Target, an S24 family peptidase from Streptococcus salivarius: MPVHDIAFKVVGDSLEPSFFDDEVMFVMKDSVLRTGDICIVRLKCQYHVMKVSQNKDNGDILLNSLNSSKVPNTLSEKDDFTIFGKVVFM

Starting antibody Fv, numbered sequentially along each chain: VH: EVQLVESGGVVVQPGGSLRLSCAASGFTFSTYVMSWVRQAPGKGLEWVSLIMTRRGRTYYADSVKGRFTISRDNSKNSLYLQMSSLRAEDTALYYCASIQFIISSSGFYLKEVWGKGTTVTVSS VL: DIQMTQSPSSLSASVGDRVTITCQASQVISSSLNWYQQKPGKAPKLLIYDADRLQTGVPSRFSGSGSGTDFTFTISSLQPEDIATYYCQQMNNYPYTFGPGTKVDIK

Computed backbone of the complex, before any changes:
């Protein structure tokens, strides 16, 4: 599969402090996620910017919203979402 | 106002070379991905090439790879397409365009900007 | 490269008719599909992005659906100003290929 990255222009402050307004965020269409990665997911026709973490009690992979005011704040592997891509730092 | 203006389209002979230019205004050019899309007379749209915002990473349709070179000069708000080894099938209206992914609190959307195009005719 | 096909290649319909155009990708593109309208002598105009998202300022009679490889574009009530050629485009992988287009005319 060829490497495919997409440049996103960030608008607004809802992704601070990870990304500031007018920044360019690079996203790679890639299925491999690791703890600490930032990704974009699609859930119920909406997009969410999430950080990959691991549940300390049972080791399950969790996704936590970068915007704590946006629901859902947390997704697990059992939730019905698809990965759009992983944020990469170039 | 947001604007893209192409120039440089002319009649050229097969095997010839030509450089197209695109002048951008009314937006922050350096943060936009830029592309060329062409349309042969009476035919559909064909994606030609794209250049990224910072690193200048470039992508090409197979039909033009090795013959066309996309470039940008962010200090001049300008996009270029250097064409060589031109063929009759390269005859088309060439659009300068940006289809830019924007991300915000509500998710992402696309913002589009198109020029009016410049005509390249490859004819003997 | 991902090849895109569209059906039908052309159609004629009456004002007020429901019009349906389909687009098929040669491999899975998730929801990364756009629909454009192009009128003669004009640049294309984005109507729908990411399969089903309506672009700002586009009338609500336009809609899109689908995911994976099969996508549908619908005009719920055809208007005279909708005479145009409609293109799908995938943006899942470079090159961002277009479909061949569907010409829509009024009877």
């Amino acid at each position: 599969m060829p490497v495919h990255d997409i440049a996103f222009k960030v608008v607004g402050d809802s992704l601070e402090p990870s990304f500031f307004d007018d920044e360019v965020m690079f996203v790679m269409k890639d299925s491999v996620l690791r703890t600490g990665d930032i990704c974009i997911v699609r859930l119920k026709c909406q997009y969410h910017v999430m950080k990959v973490s691991q549940n300390k009690d049972n080791g399950d992979i969790l996704l936590n919203s970068l915007n704590s005011s946006k629901v859902p704040n947390t997704l697990s592997e059992k939730d019905d979402f698809t990965i759009f891509g992983k944020v990469v730092f170039m | 106002e947001v604007q893209l203006v192409e120039s440089g389209g002319v009649v050229v002979q097969p095997g010839g070379s030509l450089r197209l230019s695109c002048a951008a205004s009314g937006f922050t050019f350096s943060t936009y991905v830029m592309s060329w899309v062409r349309q042969a007379p009476g035919k559909g749209l064909e994606w030609v090439s794209l250049i990224m915002t910072r690193r200048g990473r470039t992508y090409y349709a197979d039909s033009v790879k090795g013959r066309f070179t996309i470039s940008r000069d962010n200090s001049k708000n300008s996009l270029y397409l250097q064409m060589s080894s031109l063929r009759a099938e390269d005859t088309a209206l060439y659009y300068c365009a940006s289809i830019q992914f924007i991300i915000s609190s509500s998710g992402f959307y696309l913002k589009e900007v198109w020029g009016k195009g410049t005509t390249v005719t490859v004819s003997s | 490269d991902i090849q895109m096909t569209q059906s039908p290649s052309s159609l004629s319909a009456s004002v007020g008719d429901r019009v349906t155009i389909t687009c098929q990708a040669s491999q899975v593109i998730s929801s990364s599909l756009n629909w454009y309208q192009q009128k003669p002598g004009k640049a294309p105009k984005l109507l729908i992005y990411d399969a089903d998202r309506l672009q700002t300022g586009v009338p609500s009679r336009f809609s899109g659906s689908g995911s994976g490889t099969d996508f549908t574009f619908t005009i719920s009530s055809l208007q005279p100003e909708d005479i145009a050629t409609y293109y799908c485009q995938q943006m899942n992988n470079y090159p961002y290929t277009f479909g061949p287009g569907t010409k829509v005319d009024i009877k």

All structures and binding changes here were predicted by computation, and none was confirmed by measurement.

## Mutant 1: VL Y94->T

VL Y94 packed against target H4 and hydrogen-bonded to the target's D5 backbone. When Y94->T was introduced into the starting design, predicted binding declined sharply. No reliable pose emerged. Threonine was probably too short to replace either contact.

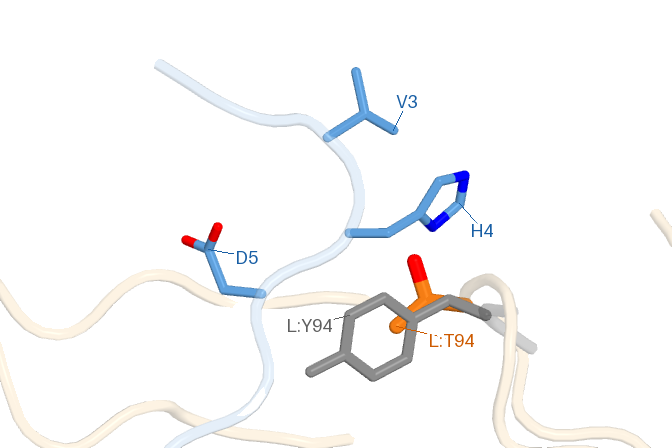
VL Y94->T near target V3, H4 and D5, with the old side chain gray, the new one orange and target residues blue. Here and below, any dashes link polar atoms that lie close in one sampled model; the text goes by what most predictions agree on, which may be fewer bonds.

## Mutant 2: VL D50->Y

VL D50 formed a salt bridge with target R42, and both hydrogen-bonded to and lay against target Y47. Introducing D50->Y lowered predicted affinity. The tyrosine packed against target Y47 and F84, but the polar contacts disappeared, as did the bond from VL S31 to target R42. Aromatic packing apparently could not compensate.

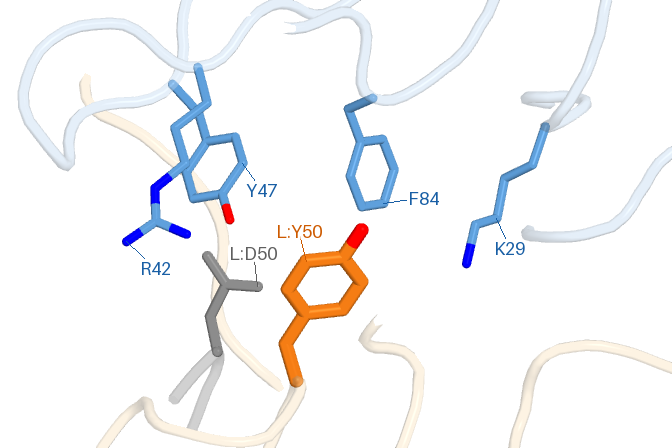
VL D50->Y with target K29, R42, Y47 and F84.

## Mutant 3: VH K111->M

VH K111, in CDR-H3, had no consistent contact with the target. The model suggested that K111->M left affinity lower than before. Methionine made no lasting contact either, while VH M52 lost target I6 and VL N92 lost its bond to target K29. The effect was presumably indirect.

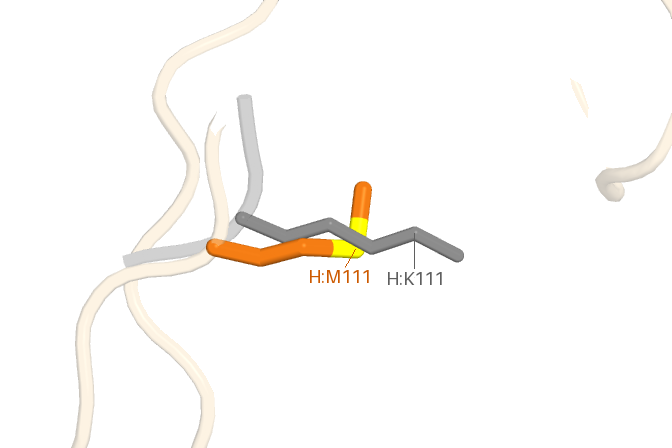
VH K111->M, with no target residue close enough to draw.

## Mutant 4: VH T31->E

VH T31 hydrogen-bonded to target K9 and rested against target V24. With T31->E, predicted binding fell steeply, and the complex could not be modelled with confidence. Glutamate might have paired with the lysine, but a longer, charged side chain may have fitted poorly beside the valine.

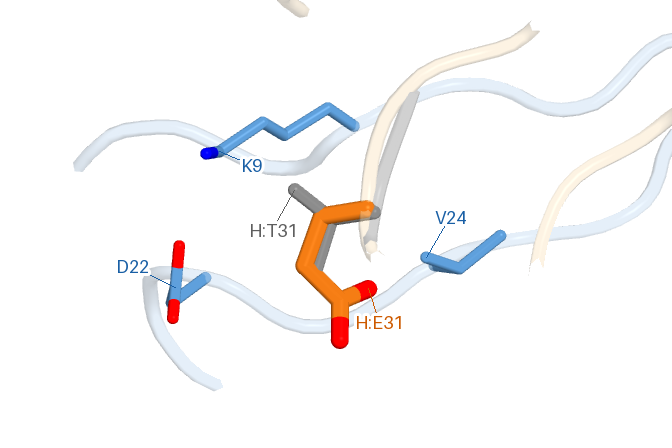
VH T31->E overlaid on the earlier design's pose, with target K9, D22 and V24.

## Mutant 5: VL Y96->E

VL Y96 both packed against target H4 and hydrogen-bonded to it. Introducing Y96->E greatly reduced predicted affinity. The pose became uncertain, perhaps because the histidine lost an aromatic partner and gained a carboxylate that would be costly to bury.

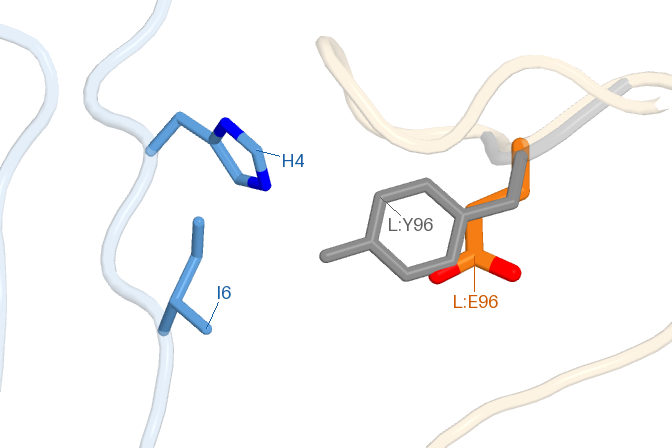
VL Y96->E overlaid on the earlier design's pose, with target H4 and I6.

## Mutant 6: VH Q100->R

VH Q100 hydrogen-bonded to the backbone of target A7. The model put affinity far lower after Q100->R and gave no dependable pose. Arginine's extra length may have spoiled that bond while bringing positive charge near target K9.

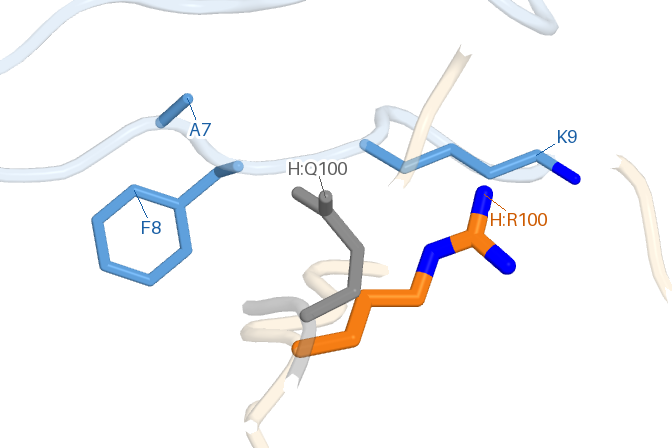
VH Q100->R with target A7, F8 and K9.

## Mutant 7: VH R57->K

VH R57 made a salt bridge with target D5. When R57->K was introduced, predicted binding declined sharply, with no trustworthy pose. Lysine kept the charge, so the reach and hydrogen-bonding geometry of arginine's guanidinium group probably mattered.

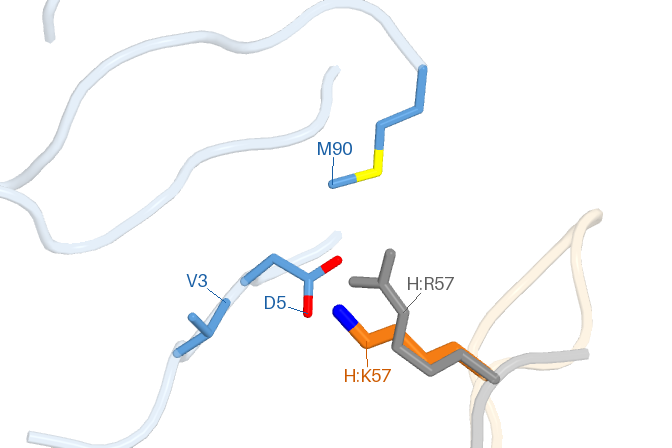
VH R57->K overlaid on the earlier design's pose, with target V3, D5 and M90.

## Mutant 8: VH S106->R

VH S106 only grazed target K70. Introducing S106->R kept predicted affinity about the same. Arginine's contact was equally marginal, suggesting a peripheral position with room to spare. The substitution was not carried forward.

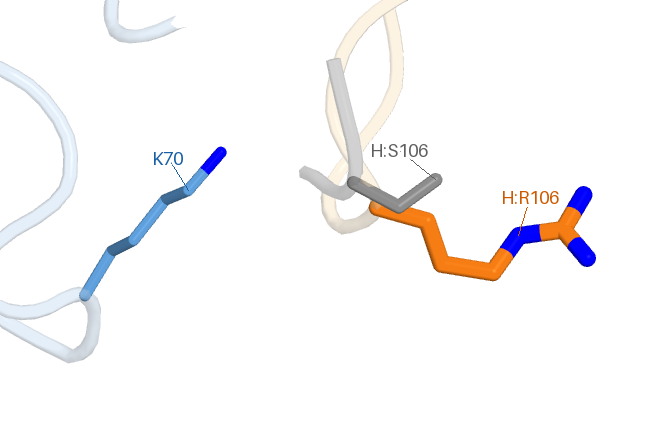
VH S106->R with target K70.

## Mutant 9: VH I103->D

VH I103 sat among target F8, V10, L15, M25 and V49, with its backbone hydrogen-bonded to those of target K9 and V11. The model suggested that I103->D left affinity much lower, and it found no convincing pose. Burying a charge in this hydrophobic pocket was the likely cost.

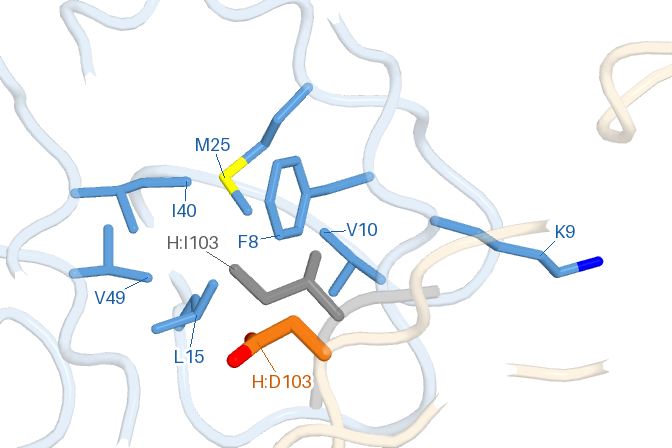
VH I103->D with target F8, K9, V10, L15, M25, I40 and V49.

## Mutant 10: VL S32->L

VL S32 hydrogen-bonded to target K29. When S32->L was introduced, predicted binding improved, and this mutant replaced the starting design as the best design so far. Leucine packed against target F84, which VH F108 no longer touched. Target K29 lost its bonds to both this position and VL N92. Covering the phenylalanine with leucine was probably worth more than those bonds to a flexible lysine.

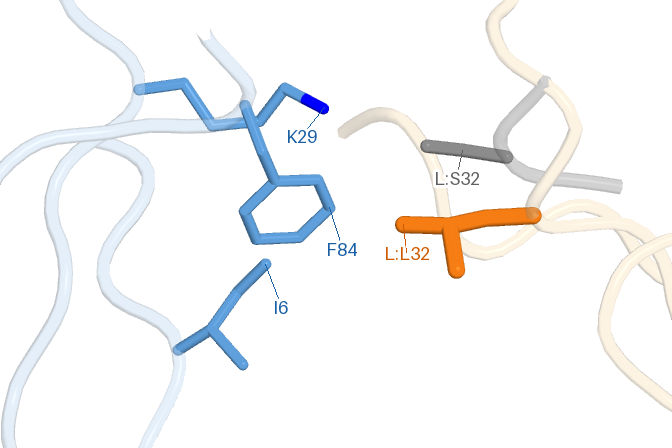
VL S32->L with target I6, K29 and F84.

## Mutant 11: VH T53->D

In the best design so far, VH T53 lay against target V24. Introducing T53->D lowered predicted affinity. Aspartate held no stable contact, VH R55 lost target M90, and VL N92 and Y96 lost their bonds to target H4. A carboxylate likely suited the nonpolar valine poorly and may have shifted the binder.

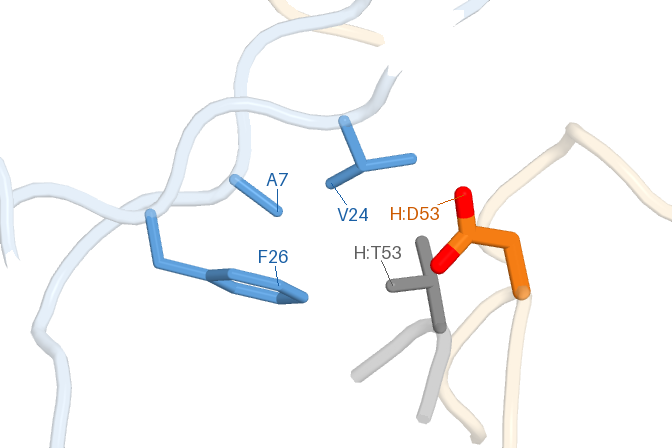
VH T53->D with target A7, V24 and F26.

## Mutant 12: VL Y94->N

VL Y94 still lay against target H4 and bonded to the target's D5 backbone. The model suggested that Y94->N left affinity far lower. Asparagine scarcely reached either residue, although VL Y96 picked up a bond to that backbone. As with threonine, a small polar group seemed unable to replace the ring's reach and surface.

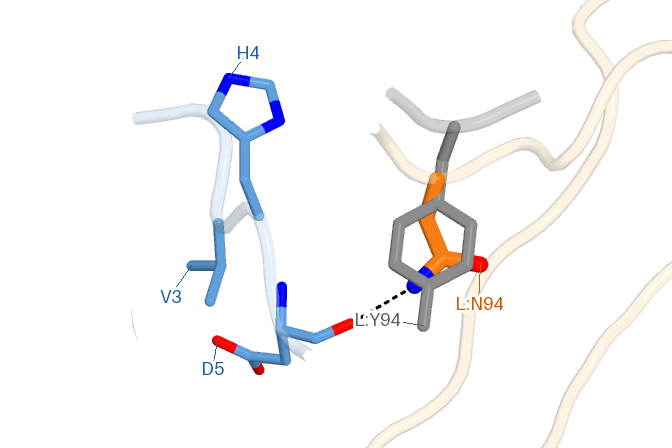
VL Y94->N with target V3, H4 and D5.

## Mutant 13: VH I103->W

VH I103 now contacted target F8, V10, M25 and V49, and paired with the target backbone at K9 and V11. When I103->W was introduced into the best design so far, predicted binding improved greatly, and the substitution was carried forward with VL S32->L. Tryptophan kept the backbone bonds and gave up target V10, but also reached target L15, I40 and Y47. Elsewhere, VH M52 gained target F26 and VH R57 gained target V3. The large indole probably filled space that isoleucine had left empty.

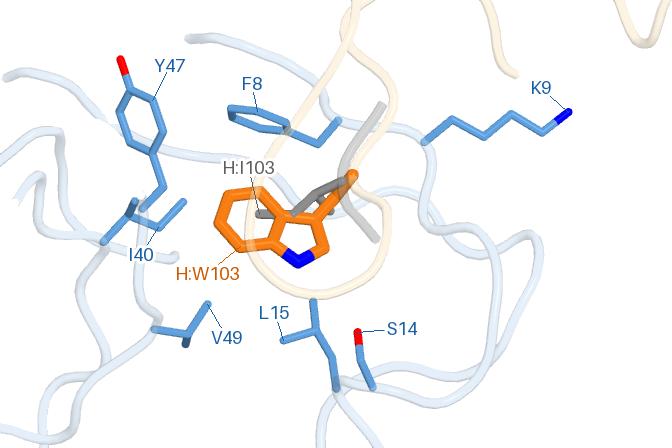
VH I103->W with target F8, K9, S14, L15, I40, Y47 and V49.

## Mutant 14: VH F101->L

VH F101 packed against target I6 and F8 and made a backbone hydrogen bond with target K9. Introducing F101->L reduced predicted affinity. Leucine retained the bond and the F8 contact but lost I6, and a new backbone bond from VH S106 to target Y47 did not make up the difference. The ring was probably needed to span both hydrophobic residues.

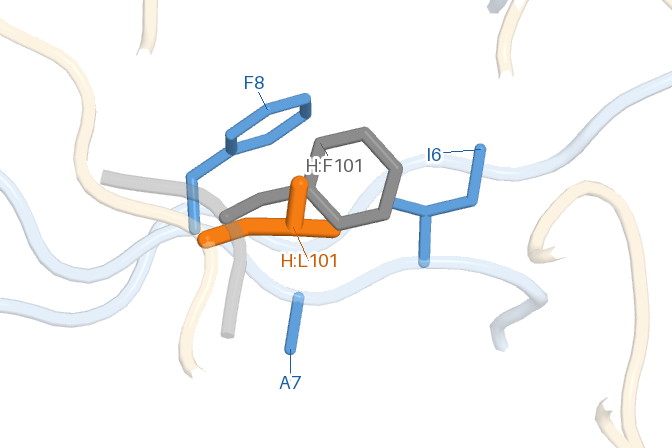
VH F101->L with target I6, A7 and F8.

## Mutant 15: VH W103->L

VH W103 occupied the pocket lined by target F8, L15, M25, I40, Y47 and V49. The model suggested that W103->L left affinity much lower than before. Leucine preserved the backbone pairing but did not reach target I40 or Y47. Together with the isoleucine and aspartate results, this implied that the pocket rewarded size as well as hydrophobicity.

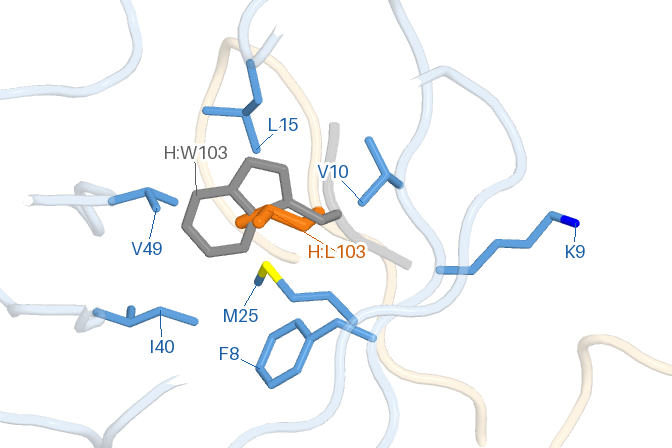
VH W103->L with target F8, K9, V10, L15, M25, I40 and V49.

## Mutant 16: VL S31->I

VL S31 hydrogen-bonded to target R42 and Y47. With S31->I, predicted binding dropped steeply. Isoleucine merely packed against the arginine, and VH M52 lost target A7 and F26. Removing the hydroxyl likely deprived these polar groups of a partner, and the added bulk may have nudged the binder.

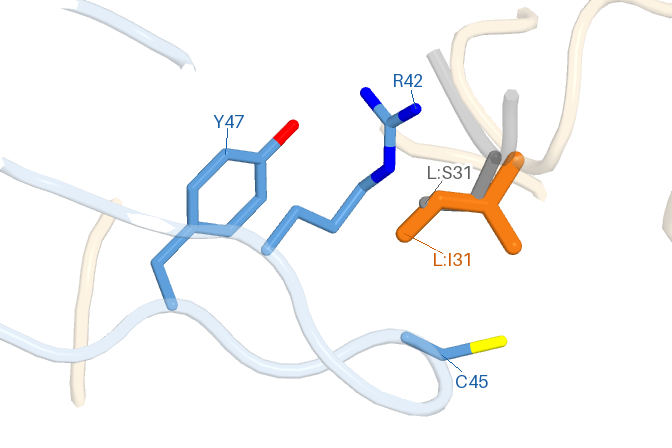
VL S31->I, with the old binder overlaid on the new pose, near target R42, C45 and Y47.

## Mutant 17: VL N92->F

VL N92 hydrogen-bonded to target H4 through its backbone. Introducing N92->F lowered predicted affinity. Phenylalanine packed against target K29, and the backbone bond switched to that residue. VL Y94 lost its packing against target H4, and VL S31 its bond to target Y47. The ring may have drawn CDR-L3 away from the histidine.

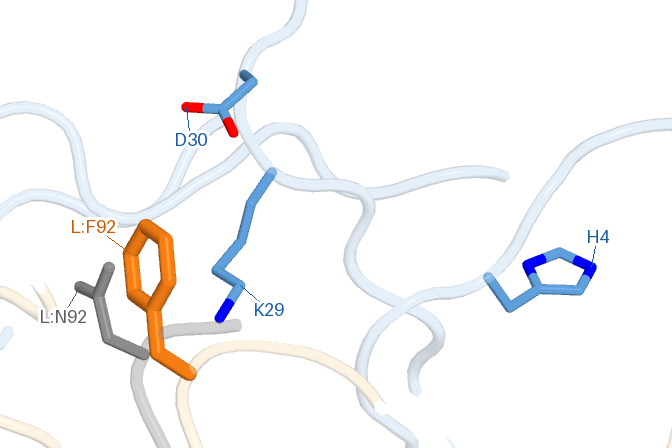
VL N92->F with target H4, K29 and D30.

## The resulting design

The best design overall was mutant 13, carrying VL S32->L and VH I103->W. It had a confidently modelled interface and was predicted to bind far better than the starting design.

Final sequence: VH: EVQLVESGGVVVQPGGSLRLSCAASGFTFSTYVMSWVRQAPGKGLEWVSLIMTRRGRTYYADSVKGRFTISRDNSKNSLYLQMSSLRAEDTALYYCASIQFIWSSSGFYLKEVWGKGTTVTVSS VL: DIQMTQSPSSLSASVGDRVTITCQASQVISSLLNWYQQKPGKAPKLLIYDADRLQTGVPSRFSGSGSGTDFTFTISSLQPEDIATYYCQQMNNYPYTFGPGTKVDIK

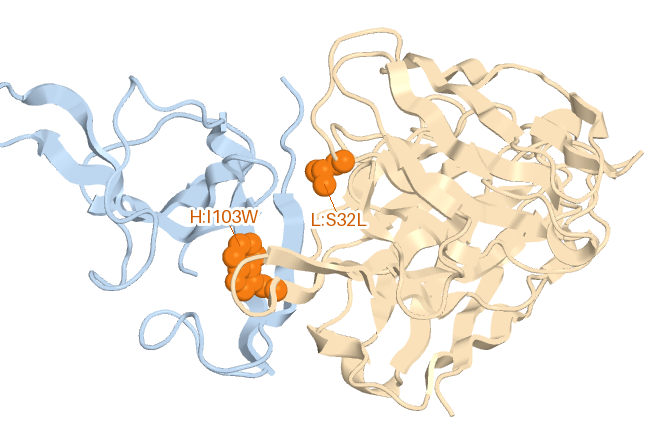
The whole final complex, with the target pale blue, the binder pale orange and the side chains that differ from the start as orange spheres.

## What the target wanted

The predictions favored a CDR-H3 whose backbone paired with the target at K9 and V11 and whose large aromatic side chains covered the hydrophobic surface alongside. Tryptophan at VH 103 gave the largest gain, reaching target I40 and Y47, and phenylalanine at VH 101 spanned target I6 and F8. Leucine at VL 32 added nonpolar contact with target F84.

Around target H4 and D5, they favored tyrosines at VL 94 and 96, arginine at VH 57, and asparagine over phenylalanine at VL 92. Near target R42 and Y47, small hydrogen-bonding residues were preferred: serine at VL 31 and aspartate at VL 50, although the latter's salt bridge was absent from the final model. Glutamine at VH 100 suited the target's A7 backbone, and threonine at VH 31 suited target K9 and V24.

The changes to avoid, by these predictions, were shrinking the aromatic contacts, placing acidic residues against nonpolar surface, and putting bulky groups at VL 31, 50 or 92. Neither keeping the charge at VH 57 nor altering the non-contacting VH 111 was harmless, whereas peripheral VH 106 accepted arginine with little predicted effect.